Nanobody variants against UPF0102 protein SAMN04487894_10147

The target is UPF0102 protein SAMN04487894_10147, from Bacteroidota.

Target sequence: MGTHNQLGKQGEQLAAAYLAQEHYTILFRNWRYSHYEIDIIATKSNKLHFVEVKTRSSNRSGYPEESVTKRKFRYLQQAADEFLCQYPGHYRIQYDILSITIEAGRPPEYFLIEDVFL

Starting nanobody (numbered sequentially, not by an antibody scheme): QVQLVESGGGLVQAGGSLRLSCAASGSTSGIWAMGWYRQAPGKQRELVAAIHSGGGTDYGDFVKGRFTISRGNAKNTVYLQMNSLSVEDTAVYYCAAIINAPNGTLSEYWGQGTQVTVSS

The predicted pose of the binder on its target:
């Protein structure tokens, strides 16, 4: 069943459009190196943003702002560290989570959590 | 303190090719990334292609392998080779540069844009 894979791809396309409306300048989408992956890398407000995109469908109960597990957030930090090693410099960075709910027959719903940390 | 000058836009028939150029001048040390963005009337500005100082690249989904970003020998110039153009590619194309200042501040600089028009 490919529903989650196709939902995730749709969510990442919607995320890019939404973040552009929110004045992010997107630099990388689906950045991959070795086992690391970052959904979106962008600039805004003189900072480098690492954005995790979470997508869910209308067949789920609950809200799109599900808590980010400590393990998932540490993975994002590790992937960001690898990215920064490949592009050395001193950066002001920020981690953001964008949750998107996609329901048939309704506009997508967006919930952006800025400046996430442990 | 950085000026970006685009060139190479114009009118082209569908299926044709264009090559855009962008030259950065001024305080260009610290260019971390350069890229191309486009905006059609009534639409949001969207990523076409970006290239980072280390050589990594990314493209918008709509590019589908038709466009290639490259950097000139001087590292302050980027090119966008655009092949297999269609009417949906009609837009103003903007060059952008991201400068990483020594204090870690990322600043964005934008060109004035160059019009690309694809006729059927």
């Amino acid at each position: 069943m490919g529903t989650h894979n196709q939902l995730g791809k749709q969510g990442e396309q919607l995320a890019a459009a939404y973040l552009a409306q929110e004045h992010y300048t997107i630099l990388f989408r689906n950045w991959r190196y070795s086992h690391y992956e970052i959904d979106i890398i962008a600039t805004k407000s003189n900072k480098l943003h690492f954005v995790e995109v979470k997508t869910r469908s209308s067949n789920r109960s609950g809200y799109p702002e599900e808590s980010v597990t400590k393990r998932k957030f540490r993975y994002l930090q590790q992937a960001a560290d690898e990215f920064l090693c490949q592009y050395p410099g001193h950066y002001r960075i920020q981690y953001d989570i964008l949750s998107i709910t996609i329901e048939a027959g309704r506009p997508p719903e967006y919930f952006l959590i800025e400046d996430v940390f442990l | 303190q950085v000026q970006l000058v685009e060139s190479g836009g114009g009118l082209v028939q569908a299926g044709g090719s264009l090559r855009l150029s962008c030259a950065a001048s001024g305080s260009t040390s610290g260019i971390w990334a350069m890229g191309w963005y486009r905006q059609a009337p009534g639409k949001q500005r969207e990523l076409v292609a970006a290239i980072h100082s280390g050589g990594g690249t990314d493209y918008g989904d709509f590019v589908k392998g038709r466009f290639t970003i490259s950097r000139g020998n001087a590292k302050n110039t980027v090119y966008l080779q655009m092949n297999s153009l269609s009417v949906e590619d009609t837009a103003v194309y903007y060059c952008a540069a991201i400068i990483n200042a020594p204090n870690g501040t990322l600043s964005e600089y934008w060109g004035q844009g160059t019009q690309v028009t694809v006729s059927s």

All structures and binding effects here come from computation, not from experiment.

The first design makes the edit Gly104Gln in CDR3 of the starting nanobody, which serves as the template until a design improves on it. Predicted binding is far weaker. Gly104 forms a backbone-to-backbone hydrogen bond with target Arg92, and with glutamine there the nanobody cannot be placed reliably on the target. Glutamine has the same backbone groups, so the likely problem is a lack of room for a side chain, or a loop shape that only glycine adopts easily.

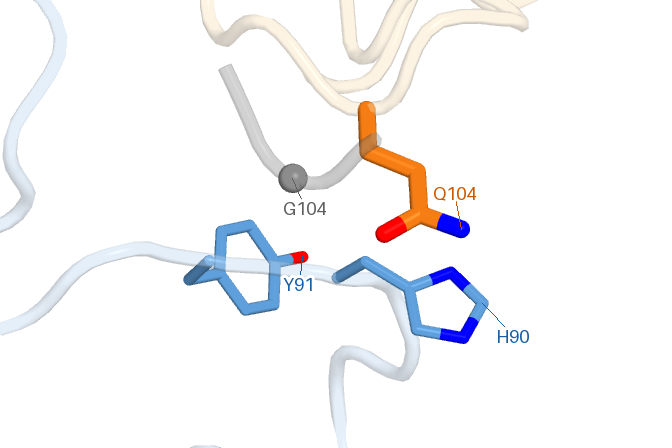
Gly104Gln with target His90 and Tyr91, in the close-up colours of gray for the old side chain, orange for the new one and blue for target residues. Only one of the repeated predictions is pictured each time, with dashes for its possible hydrogen bonds; the text counts only contacts that most of the models share.

Leu106Asn, also in CDR3, is predicted to bind much worse than the template. Leu106 rests against target Thr43, Leu48 and Tyr91 while its backbone hydrogen-bonds to that of target Asn46. The variant has no dependable binding mode. Asparagine is branched like leucine, but its polar amide is probably a poor match for these largely nonpolar neighbours.

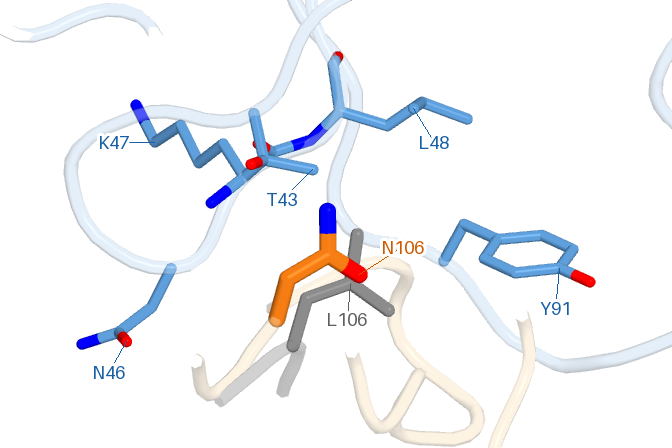
Leu106Asn laid onto the template's pose, with target Thr43, Asn46, Lys47, Leu48 and Tyr91.

In CDR1, Trp32Gly is predicted to be strongly deleterious. The tryptophan lies against target Leu27, Leu48, Phe83, Tyr87 and Tyr91, and also hydrogen-bonds to Tyr91. Glycine has no side chain to cover this hydrophobic, aromatic patch, which may be why the modelled complex becomes uncertain.

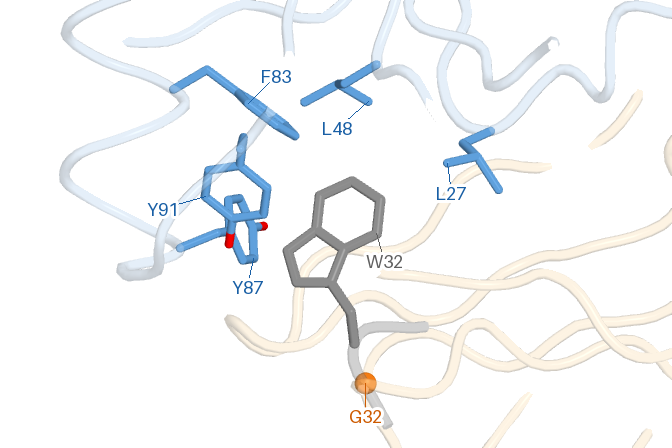
Trp32Gly superimposed on the template's pose, with target Leu27, Leu48, Phe83, Tyr87 and Tyr91.

With Pro102Leu in CDR3, predicted affinity is much lower. Pro102 only grazes target His90, so its contacts do not explain why the variant lacks a well-defined position on the target. One possibility is that the rigid proline ring holds the loop in a shape that its neighbours need.

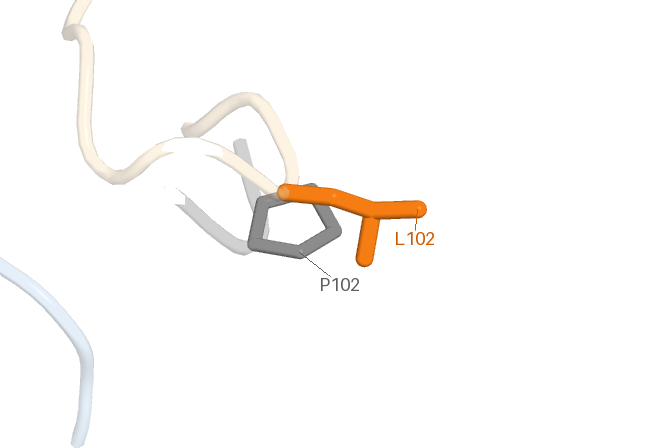
Pro102Leu, with no target residue near enough to be drawn.

The CDR3 edit Leu106Gln underperforms the template in silico by a wide margin. Leucine's packing against target Thr43, Leu48 and Tyr91 gives way to a complex too uncertain to interpret. Glutamine reaches further than asparagine and still fares poorly, which suggests that the loss of hydrophobic character matters more here than length.

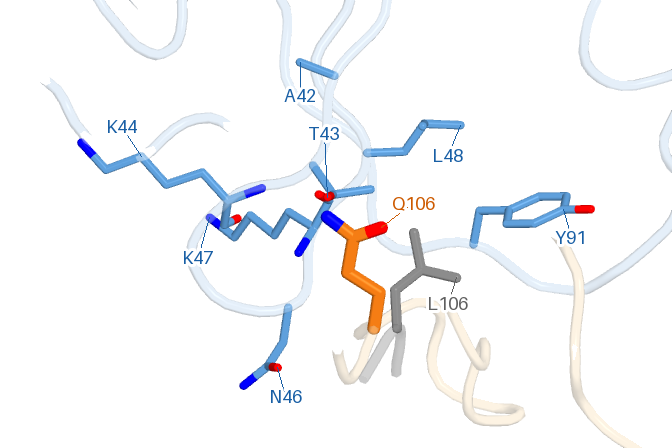
Leu106Gln laid onto the template's pose, among target residues including Thr43, Asn46, Leu48 and Tyr91.

His52Gln, in CDR2, makes predicted binding far weaker. The histidine ring sits against target Leu27, Phe28 and Tyr87, whereas no trustworthy contacts can be assigned to the glutamine. An amide can mimic some of histidine's hydrogen bonding, but these neighbours probably favor a flat ring to pack against.

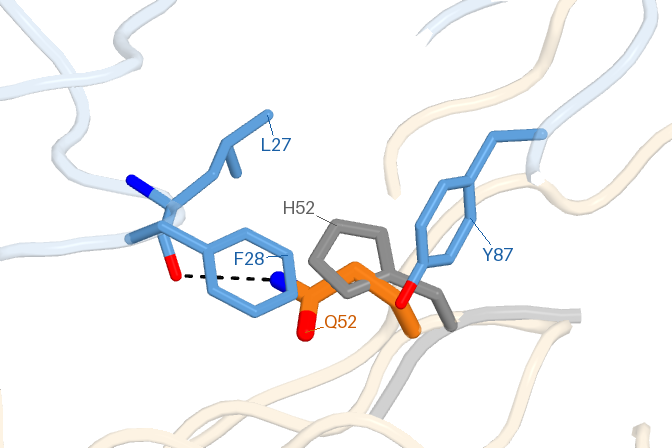
His52Gln with target Leu27, Phe28 and Tyr87.

The design carrying Glu108Arg in CDR3 is predicted to bind much worse. Glu108 hydrogen-bonds to target Thr25 and Thr43, and the arginine variant settles into no clear binding mode. A carboxylate readily accepts hydrogen bonds from threonine hydroxyls. Arginine is longer, positively charged and a donor, so it is unlikely to reproduce that arrangement.

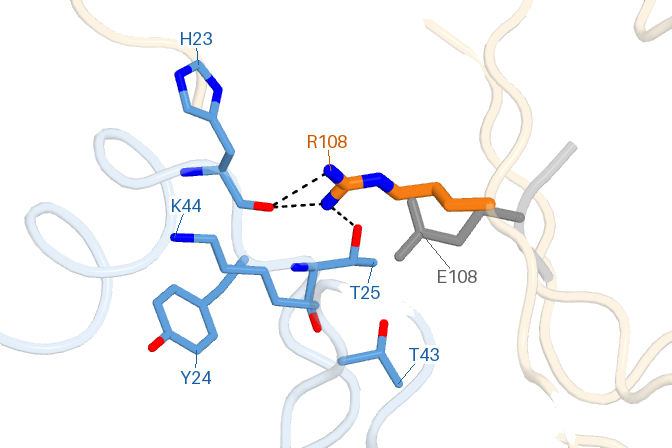
Glu108Arg with target His23, Tyr24, Thr25, Thr43 and Lys44.

At the same position, Glu108Thr lowers predicted affinity, though less than arginine does. The nanobody's placement is again unreliable. Threonine can form hydrogen bonds, but it is probably too short to span target Thr25 and Thr43 as glutamate does.

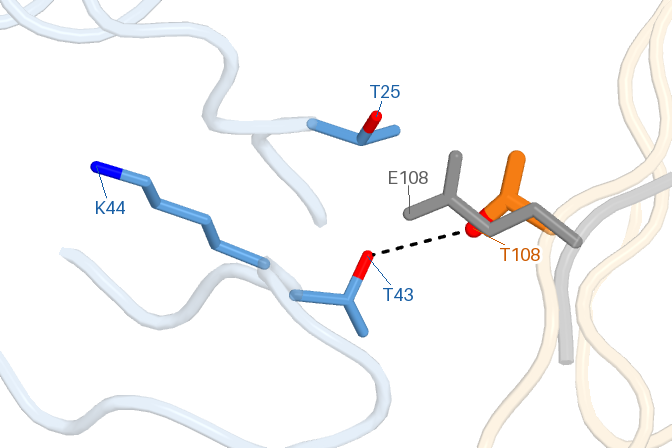
Glu108Thr with target Thr25, Thr43 and Lys44.

Asp58Ile, in CDR2, is predicted to be deleterious. Asp58 touches target Phe28 and hydrogen-bonds to the backbone of target Arg29, while the variant yields no convincing complex. Isoleucine might suit the phenyl ring, but its side chain cannot hydrogen-bond and may leave the target's backbone without a polar partner.

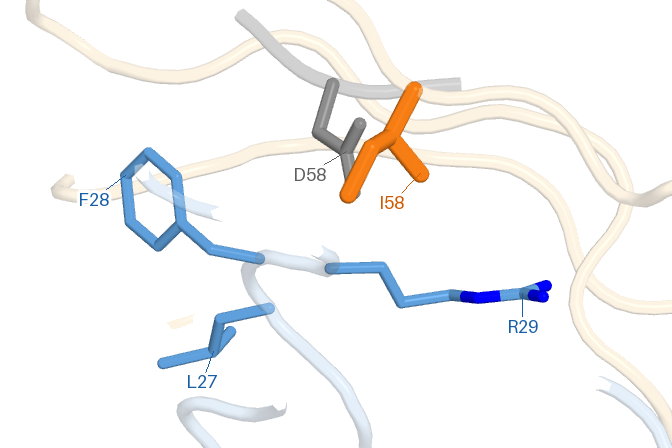
Asp58Ile with target Leu27, Phe28 and Arg29.

Thr105Asn, in CDR3, is predicted to bind better than the template. Asparagine keeps threonine's contact with target Asn46 and adds a hydrogen bond to target Arg92, plausibly because its amide reaches further than a threonine hydroxyl. Elsewhere, nanobody framework residue Asp61 loses its hydrogen bond to target Gln13, apparently an affordable loss. This design becomes the template.

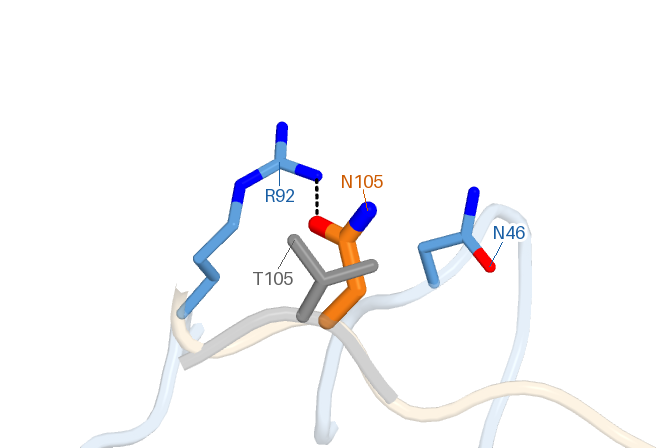
Thr105Asn with target Asn46 and Arg92.

On the new template, the CDR3 edit Gly104Trp gives far lower predicted affinity. The backbone hydrogen bond to target Arg92 can no longer be assessed, because the whole binding arrangement is in doubt. Glutamine and tryptophan differ greatly in chemistry, so their shared outcome points to a need for glycine's small size or backbone freedom.

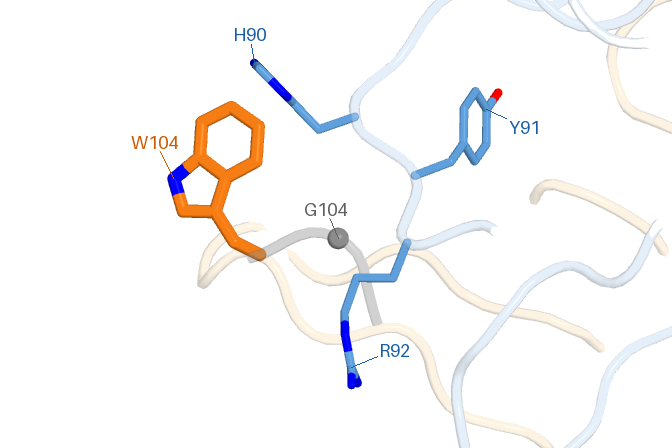
Gly104Trp superimposed on the template's pose, with target His90, Tyr91 and Arg92.

Trp32Val, in CDR1, underperforms in silico. In this template the tryptophan contacts target Leu27, Leu48, Phe83 and Tyr91 and hydrogen-bonds to Tyr91. Valine retains only the packing against Tyr91, and a new contact between nanobody Leu106 and target Asn46 does not make up the difference. Together with the glycine variant, this suggests that the patch needs a broad side chain and that hydrophobicity alone is not enough.

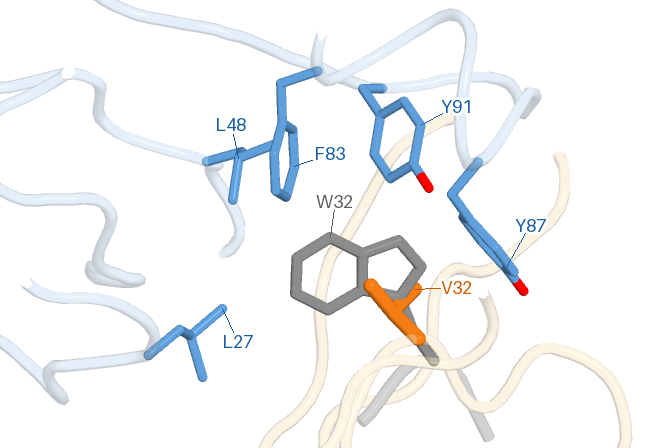
Trp32Val with target Leu27, Leu48, Phe83, Tyr87 and Tyr91.

With Asn105Gln in CDR3, predicted binding is much weaker. Asn105 lies against target Asn46 and hydrogen-bonds to target Arg92, but the glutamine design cannot be positioned with any certainty. The two side chains carry the same amide and differ by one methylene, so the site seems sensitive to exactly where that group sits.

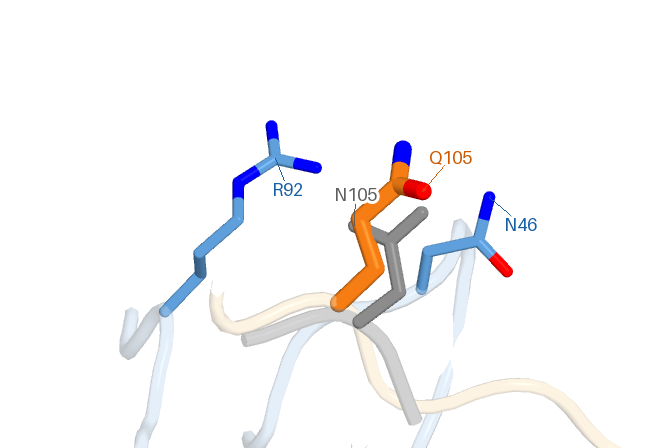
Asn105Gln with target Asn46 and Arg92.

Asn100Leu, earlier in CDR3, is predicted to be beneficial. In the template, Asn100 touches target Tyr91 and hydrogen-bonds to the backbone of target His90. Leucine gives up the hydrogen bond and keeps the tyrosine contact, so the contacts alone do not explain the gain. A nonpolar side chain may fit the aromatic ring better and cost less to remove from water. The edit joins Asn105 in the template.

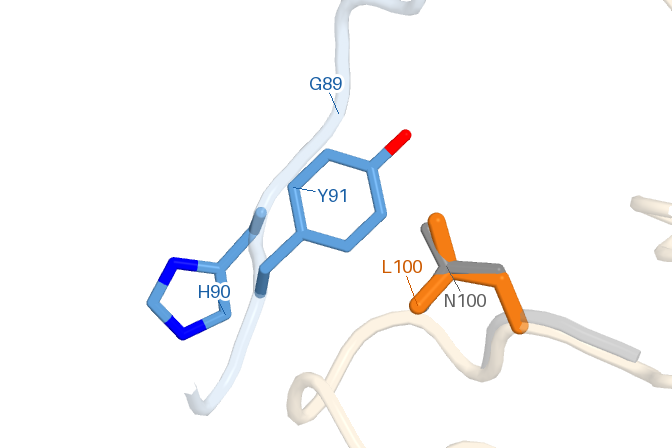
Asn100Leu with target Gly89, His90 and Tyr91.

The CDR2 edit Asp58Ser gives higher predicted affinity. Serine preserves the contact with target Phe28 and the hydrogen bond to the backbone of target Arg29, and it also bonds to the backbone of target Leu27. A hydroxyl can both donate and accept, which may suit this strand better than aspartate, which only accepts, or isoleucine, which does neither. Ser58 is carried forward.

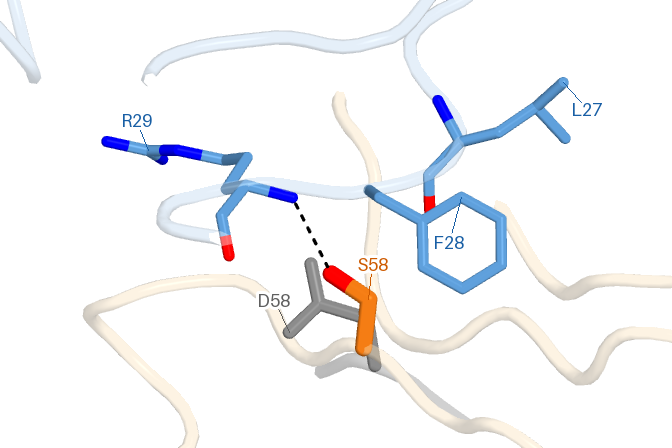
Asp58Ser with target Leu27, Phe28 and Arg29.

His52Phe, also in CDR2, outperforms the template in silico. Histidine here touches target Phe28 and Tyr87, and phenylalanine reaches target Leu27 as well. Given the glutamine result, a ring seems to matter at this position, and a larger, less polar one seems to fit better. Other nanobody residues shift too: Leu106 gains contact with target Asn46, Trp32 loses contact with target Leu48 and Phe83, and Ser58 loses its hydrogen bond to target Arg29. The edit is kept.

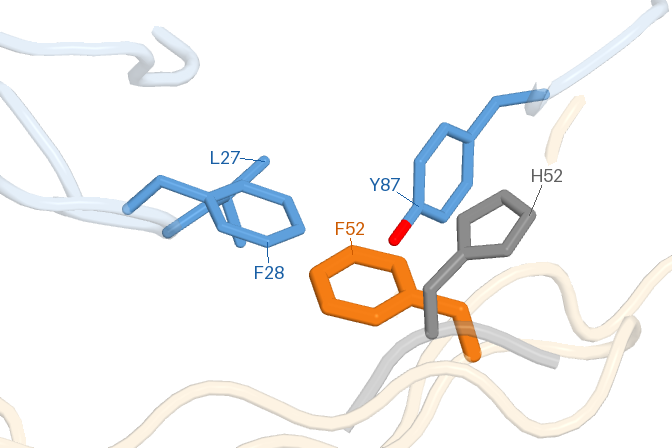
His52Phe with target Leu27, Phe28 and Tyr87.

The best design of the series combines His52Phe, Asp58Ser, Asn100Leu and Thr105Asn. It is predicted to bind far better than the starting nanobody, and its interface is modelled with confidence.

Final sequence: QVQLVESGGGLVQAGGSLRLSCAASGSTSGIWAMGWYRQAPGKQRELVAAIFSGGGTSYGDFVKGRFTISRGNAKNTVYLQMNSLSVEDTAVYYCAAIILAPNGNLSEYWGQGTQVTVSS

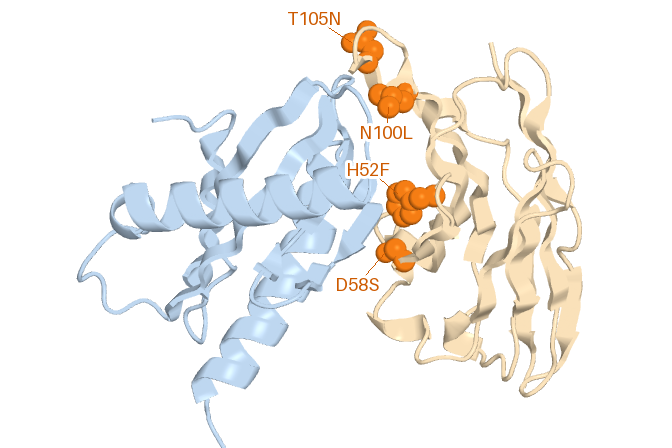
The whole final complex, with the target in pale blue, the nanobody in pale orange and the side chains that differ from the start as orange spheres.

Against this target, the predictions favor a binder that covers the surface around target Leu27, Phe28, Leu48, Tyr87 and Tyr91 with sizeable hydrophobic side chains. In the nanobody, these are tryptophan at 32, phenylalanine at 52 and leucine at 100 and 106. Small residues at 32 and amides at 52, 100 or 106 all give weaker predicted binding.

The favored polar residues appear to be those with the right reach. Nanobody Ser58 meets the target's backbone at Leu27, Asn105 bonds to target Arg92, and Glu108 bridges target Thr25 and Thr43. The predictions disfavor isoleucine at 58, the longer glutamine at 105, and arginine or threonine at 108. The framework also makes modelled contacts that no edit tests: Tyr37 with target Thr25 and Ile26, Gln44 with target Gln21, Trp110 with target Thr25, and Asp61 in a salt bridge with target Arg29.

The predictions also favor preserving the CDR3 backbone, which hydrogen-bonds from nanobody positions 104 and 106 to the backbone of target Arg92 and Asn46, respectively. That means keeping Gly104 and Pro102, which probably shape the loop, and avoiding larger side chains at either position.